Mutating a nanobody against a small secreted protein from Fusarium falciforme

The target is a small secreted protein from Fusarium falciforme, with this sequence: MHLIKSILFASLAACSTAMPSRRQTNVLQVQDYAQFQISDGVAGNALQEVAEKFPVEQFRANLAGVSQQDLEILKAARETAEAAETDAGGFNDAIAQVGEDSDDGKALQTGKIKNKVLKLELQVLALQIEQAQGDDNQEKIDEEQQKLDKNVATDKESAGDQSQSVNFQGSSQP

The starting nanobody, numbered sequentially along its chain, is: DVQLVESGGGLVQPGGSLRLSCAASESISGIYRIAWYRQGPGEQRELVAVIRLSGSINYADSVKGRFTISRDNAKNMVYLLMSNLRPEDTAVYYCNRGPFGPWGQGTQVTVSS

Here is the predicted structure of the unmutated complex.
Amino acid sequence: MHLIKSILFASLAACSTAMPSRRQTNVLQVQDYAQFQISDGVAGNALQEVAEKFPVEQFRANLAGVSQQDLEILKAARETAEAAETDAGGFNDAIAQVGEDSDDGKALQTGKIKNKVLKLELQVLALQIEQAQGDDNQEKIDEEQQKLDKNVATDKESAGDQSQSVNFQGSSQP
Amino acid sequence: DVQLVESGGGLVQPGGSLRLSCAASESISGIYRIAWYRQGPGEQRELVAVIRLSGSINYADSVKGRFTISRDNAKNMVYLLMSNLRPEDTAVYYCNRGPFGPWGQGTQVTVSS
């Protein structure tokens, strides 16, 4: 049992204004897309690769305690992963330029699936944090989890295939 | 981001040779595709050569038989050996992973006549 939790709950009426289930120490730093992307290498382990870039297990062990700053960085990382798919210079542009039926296009499509796993895992995690901190997100969580599961399955079916990321300029800056 | 820095350009006579280098700031052993592009005066940037982890290589028709791309993953280097250079090879040469930027500063090759 967390001694701090027991003490705070016993005395909490005073700081029970304690909106901030967000009193955890910040653990994330702002990073460029190049530092947190998972789309190089090979397919097959995208969900594990997200866990290597973000402390997803740590956050899930105490969703209510995730700091406001960490939540904002997760959401910005998710937004940047989405932009890396759809914006100029992202996966869709690169695939169109090299030809979707080419070997280069196939490697980029593999990378795009891994990038969707990144985006969707971060989105589900952020929604779970927000729900533990007072929001009603269960319907949205279920919807995004279905999308995540489909992309994880596609990544696993492509195990061993070459994957290529893009030179996308963006960051996890809120 | 993997930074790719071009070097090895210079002034050379027609028929001469140069070797361009592309130095990566971190490991390229997980980067499937790396390519050389060039942009001549008033021209659009064009693909010159591609090398992949599979060993697969492609060249633009204009350089086939004269240029050789290679990669050394242990040294994080990609090379473009240019032989039998012609005035039309005059350009700024760039190495990059994909068809879009950001681009490095490039390295100028000038084939004087």

Nothing here is measured: the structures are predicted, and each effect on binding is a judgment drawn from how a model rates the interface.

The first mutant is Y32P, in CDR1. Binder Tyr32 rests against target Ala107 and Gln162, and its backbone hydrogen bonds to Gln164. By the model, the mutant is far less likely to bind, and the starting design remains the incumbent, the best so far. No reliable pose emerges. Proline removes the aromatic ring and the backbone NH and constrains the loop, any of which could undo these contacts.

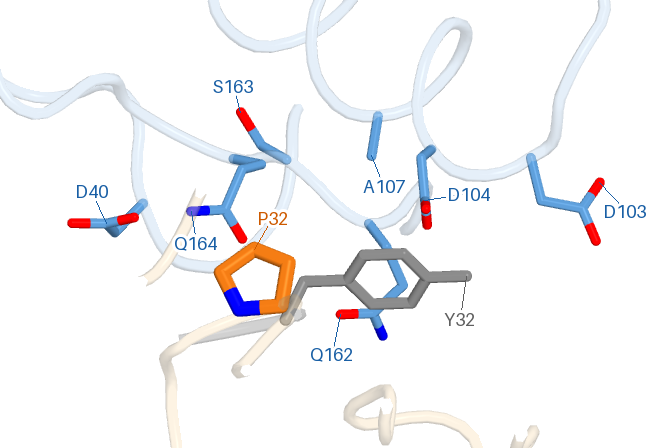
Y32P is laid onto the earlier pose near target Ala107, Gln162 and Gln164, with the old side chain gray, the new one orange and target residues blue. Each close-up shows one of several predicted models, with close polar atoms joined by dashes; some don't hold up in repeat predictions, and the text doesn't count them.

E26M replaces a CDR1 glutamate that has no steady contact with the target. The model finds this mutant more likely to bind, and it becomes the incumbent. Met26 makes no steady contact either, so contacts do not explain the gain. Shedding a negative charge may help against an acidic target.

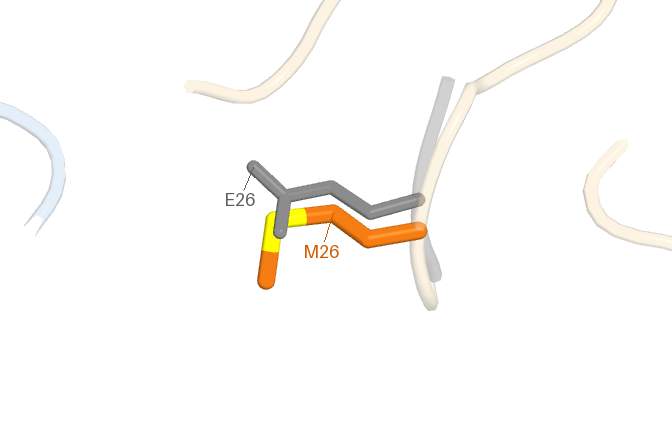
E26M is shown with no target residue close enough to draw.

Also in CDR1, G30N alters a glycine whose backbone hydrogen bonds to that of target Gly41. Binding becomes more likely, by the model, and Asn30 joins Met26 in the incumbent. The backbone bond survives, and the asparagine lies against target Asp40 and Gly41. Binder Tyr32 also comes to rest against Gln164, and binder Arg97 against Ser165. A small polar side chain probably adds contact without disturbing the backbone pairing.

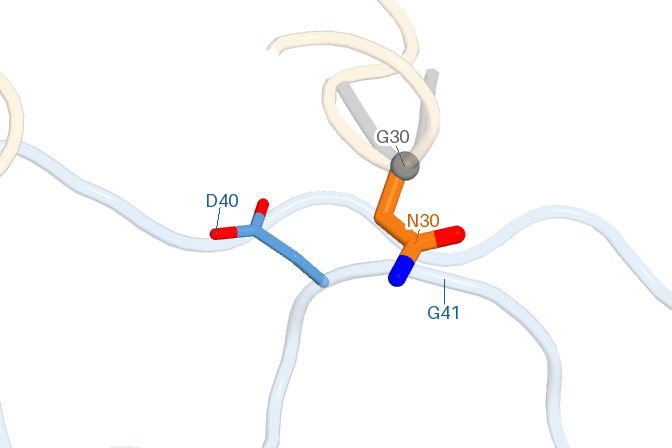
G30N is shown beside target Asp40 and Gly41.

P102T changes a CDR3 proline that sits against target Asn167 and Gln169. The predicted chance of binding falls sharply, so proline stays. Thr102 touches and hydrogen bonds to Gln169 but leaves Asn167, and binder Pro99 loses target Ala94. The rigid proline may hold CDR3 in a shape worth more than the new bond.

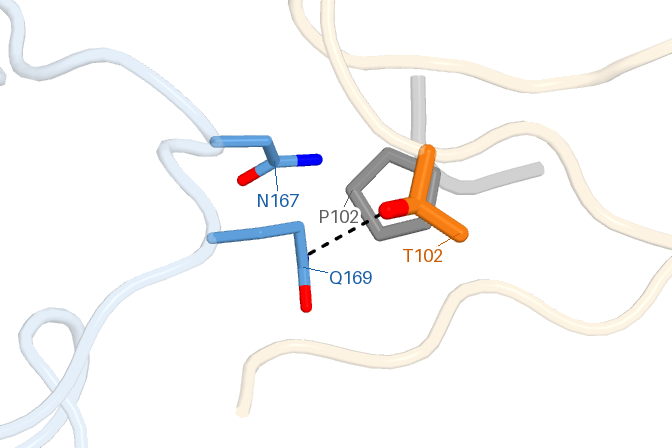
P102T is shown with target Asn167 and Gln169.

Next door, G101H puts a side chain on a glycine that only grazes target Asn167. The model rates this mutant much less likely to bind than the incumbent. His101 hydrogen bonds to the backbone of target Ser165 and contacts Val166 and Asn167. Elsewhere, binder Asp1 gains a bond to Asn167, Asn30 loses Asp40, and Tyr32 gives up its backbone bond to Gln164 while bonding to the backbone of Asp103. Accommodating the ring seems to disturb CDR1.

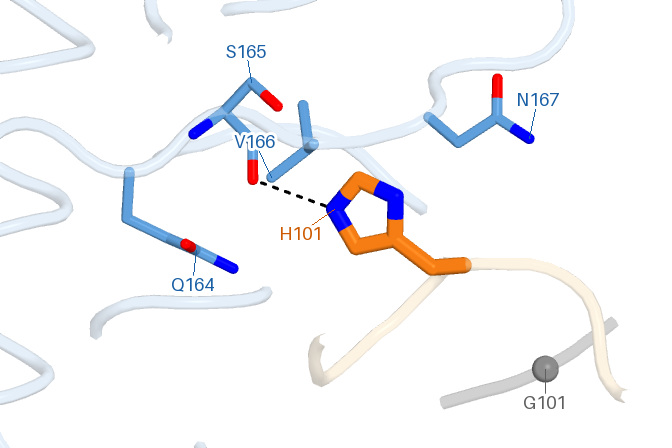
G101H is shown near target Gln164 to Asn167, with the old binder laid onto the new pose.

In CDR2, L53R replaces a leucine in marginal contact with target Gln162. This mutant is far less likely to bind, by the model, and is set aside. Arg53 only brushes target Gly41, Val42 and Gln162, while binder Arg97 gains contact with Val166 and Pro102 a backbone bond to Asn167. The arginine finds no firm partner in this setting, but the contacts do not account for so large a drop.

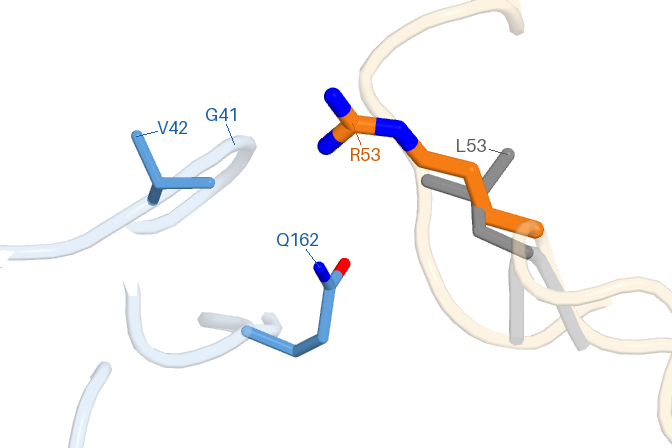
L53R is shown near target Gly41, Val42 and Gln162.

L53D puts the opposite charge in place of that leucine at the edge of target Gln162. Modelled binding is much less likely, and the incumbent keeps Leu53. The model cannot place this mutant with confidence. Repulsion from the acidic target is plausible, though it cannot explain the arginine result.

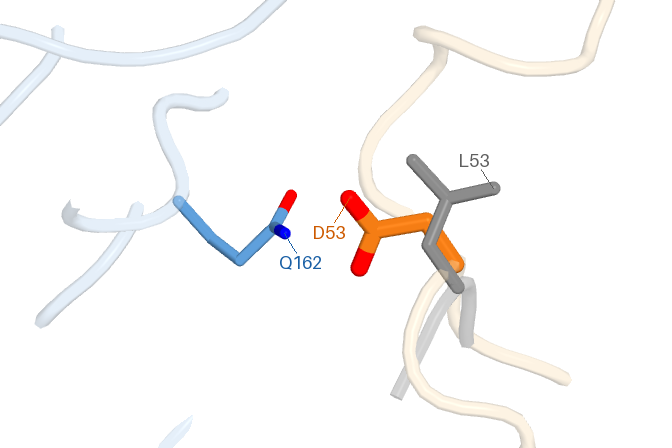
L53D is laid onto the earlier pose beside target Gln162.

G101L returns to the CDR3 glycine that skims target Asn167, this time with a hydrophobic side chain. The mutant is far less likely to bind in the model's view, and no dependable pose appears. Since leucine and histidine both fare badly, bulk or lost backbone flexibility seems a better explanation than polarity.

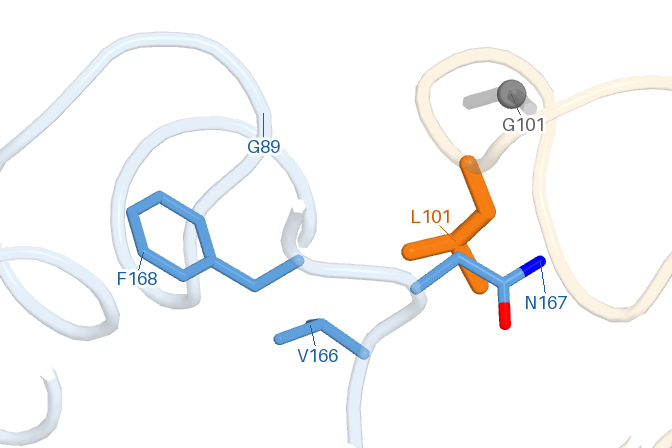
G101L is laid onto the earlier pose near target Gly89, Val166, Asn167 and Phe168.

G101K gives the same glycine, beside target Asn167, a flexible, positively charged side chain. By the model, the likelihood of binding drops steeply, and the pose is uncertain. A charge complementary to the target overall apparently does not offset the loss of glycine.

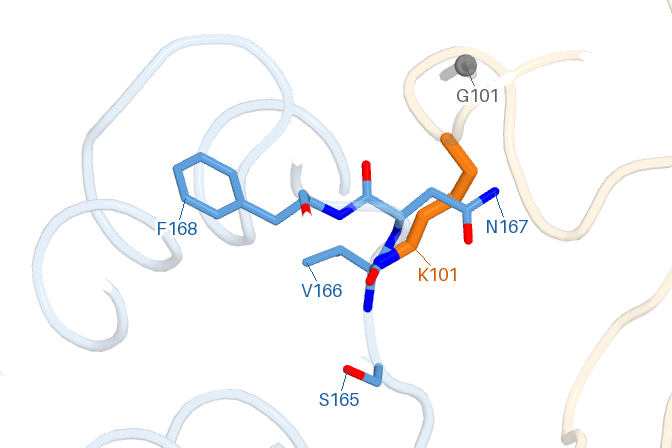
G101K is laid onto the earlier pose near target Ser165 to Phe168.

G101R offers target Asn167 a guanidinium group, a versatile hydrogen bond donor, in place of glycine's light touch. The model judges binding far less likely and settles on no trustworthy arrangement. Gly101 stays. Every replacement tried is large, so the position may need either little bulk or a backbone conformation that favors glycine.

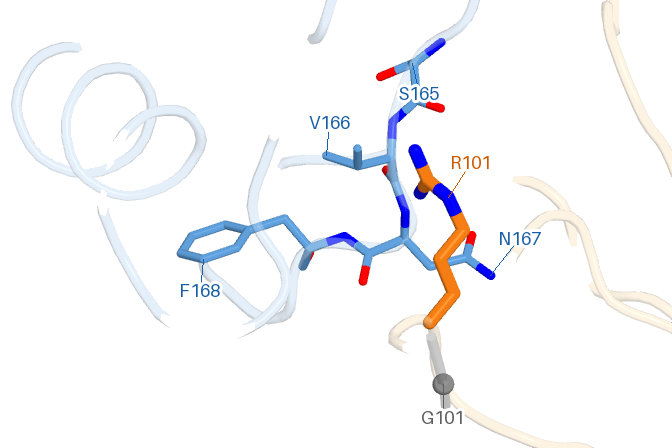
G101R is laid onto the earlier pose near target Ser165 to Phe168.

R33K exchanges one positive residue for another in CDR1. Binder Arg33 lies against target Asp104, forms a salt bridge with it, and bonds through its backbone to Gln164. The mutant is much less likely to bind, by the model, and is dropped. Lys33 keeps only the salt bridge, and the pose shifts. Binder Gln3 and Ile31 pick up contacts, but Tyr32 loses Ala107 and its bond to Gln164, and Arg52 loses its own salt bridge to Asp104. Arginine's broad, flat tip probably positions the binder in a way that charge alone cannot.

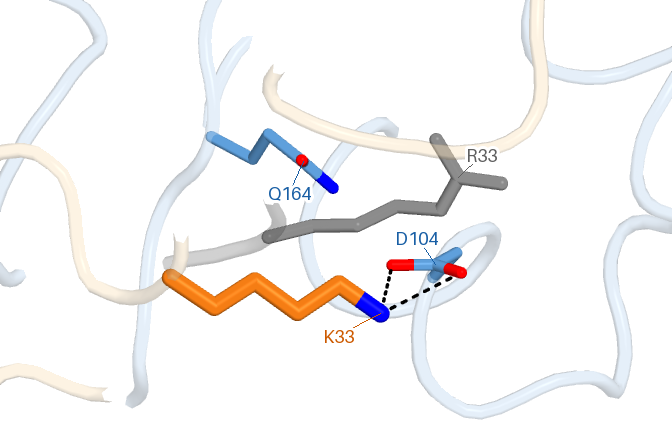
R33K is shown with target Asp104 and Gln164.

One mutant combines M26E, Y32F, G55D and F100R. Binder Met26 and Gly55 have no steady contacts, Tyr32 meets target Ala107, Gln162 and Gln164, and Phe100 in CDR3 lies against Gly89, Asp93, Ala94 and Gln97. The model makes binding far less likely, so none of these is kept. With no credible pose and simultaneous changes, blame cannot be assigned. Losing the Phe100 ring and adding acidic residues, including a reversal of the earlier gain at position 26, are both suspects.

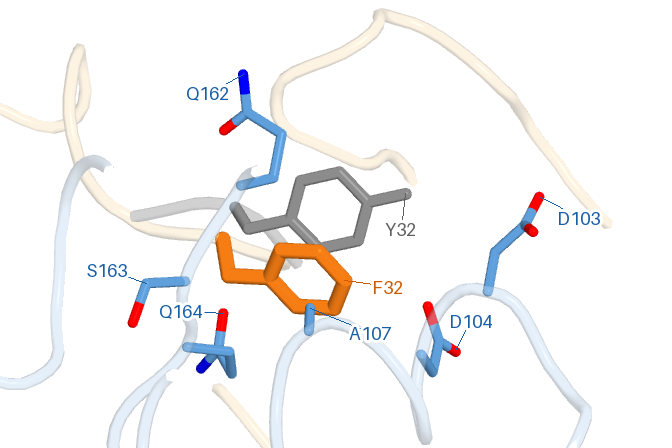
Y32F is laid onto the earlier pose near target Asp104, Ala107, Gln162 and Gln164.

R33G removes the side chain that pairs with target Asp104, at a position whose backbone bonds to Gln164. Predicted binding becomes far less likely, and Arg33 is retained. The model offers no convincing pose. Together with the lysine result, this suggests that both the charge and the shape of arginine matter.

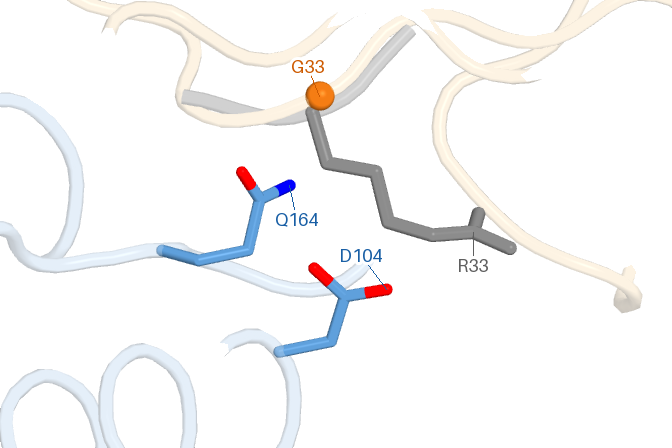
R33G is laid onto the earlier pose beside target Asp104 and Gln164.

R97K, P99V, F100Y and P102S together rework CDR3. Binder Arg97 forms a salt bridge with target Asp40 and touches Ser165 and Asn167. Pro99 meets Ala94, Gln97 and Val98, Phe100 covers Gly89, Asp93, Ala94 and Gln97, and Pro102 contacts Asn167 and Gln169. By the model this mutant is much less likely to bind, leaving the incumbent unchanged. Lys97 keeps the salt bridge and gains a backbone bond to Gln164, but leaves Ser165 and Asn167. Val99 loses Gln97, Tyr100 adds a hydrogen bond to it, and Ser102 bonds to Asn167 and Gln169. Removing the prolines may loosen the loop, consistent with P102T, though no mutation is isolated here.

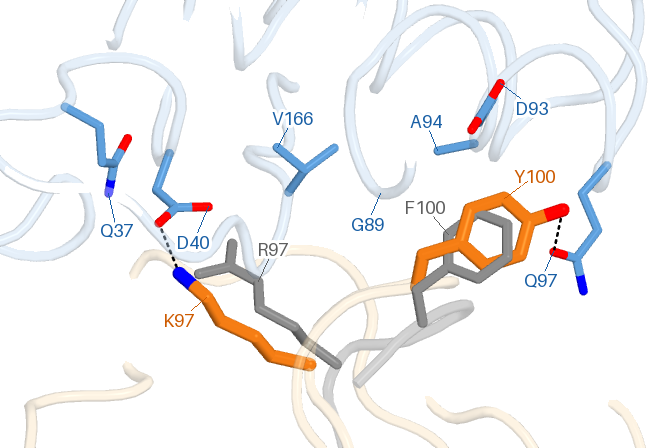
F100Y and R97K are shown with target Asp40, Gly89, Asp93, Ala94 and Gln97.

Y32F, L53R, S54T and G98N span all three CDRs. Binder Tyr32 contacts target Ala107, Gln162 and Gln164, Leu53 grazes Gln162, Ser54 has no steady partner, and Gly98 only skims Asn167. The mutant is far more likely to bind, by the model, and becomes the incumbent. Phe32 preserves the tyrosine's contacts, including the backbone bond, so the hydroxyl appears dispensable. Arg53 hydrogen bonds to Gln162, and both it and Thr54 rest against that residue. Asn98 lies against Asn167 and bonds to its backbone. Binder Val2 and Arg97 gain backbone bonds to Asn167 and Gln164 respectively, while Asn30 loses Asp40, Asn96 its bond to Asn167, and Phe100 its contact with Gln97. A closer polar fit to this target loop is a likely reason, but no single mutation can claim the credit. L53R alone fares badly, so its effect seems to depend on its companions.

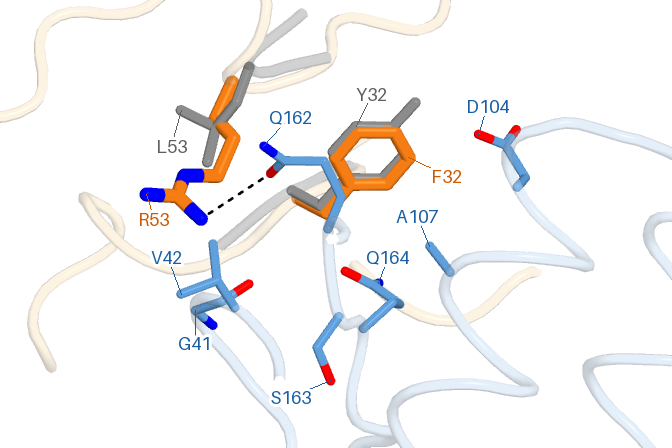
Y32F and L53R are shown with target Asp104, Ala107, Gln162 and Gln164.

This design, carrying E26M, G30N, Y32F, L53R, S54T and G98N, is the best overall. The model is confident of its interface and rates it far more likely to bind than the start. Its sequence is: DVQLVESGGGLVQPGGSLRLSCAASMSISNIFRIAWYRQGPGEQRELVAVIRRTGSINYADSVKGRFTISRDNAKNMVYLLMSNLRPEDTAVYYCNRNPFGPWGQGTQVTVSS

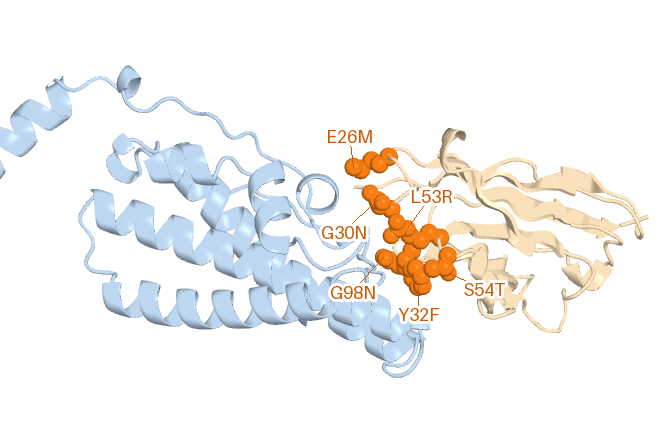
The whole final complex has the target in pale blue, the binder in pale orange, and side chains that differ from the start as orange spheres.

The predictions favor a binder that meets the target's acidic residues with arginines: Arg33 and Arg52 at Asp104, and Arg97 at Asp40. They favor an aromatic ring at binder position 32 against target Ala107, Gln162 and Gln164, and retain Pro99 and Phe100 against the helix around target Ala94. The target's loops call for hydrogen bonds, often through backbone atoms: binder Asn30 pairs with Gly41, positions 32, 33 and 97 with Gln164, and, as a jointly tested set with Phe32, Arg53 and Thr54 meet Gln162 while Asn98 meets Asn167. Methionine is preferred to glutamate at binder position 26. The model disfavors proline at 32, lysine or glycine at 33, aspartate or an unaccompanied arginine at 53, large side chains at 101 and the tested replacements of Pro102, where new hydrogen bonds do not appear to repay a disturbed loop.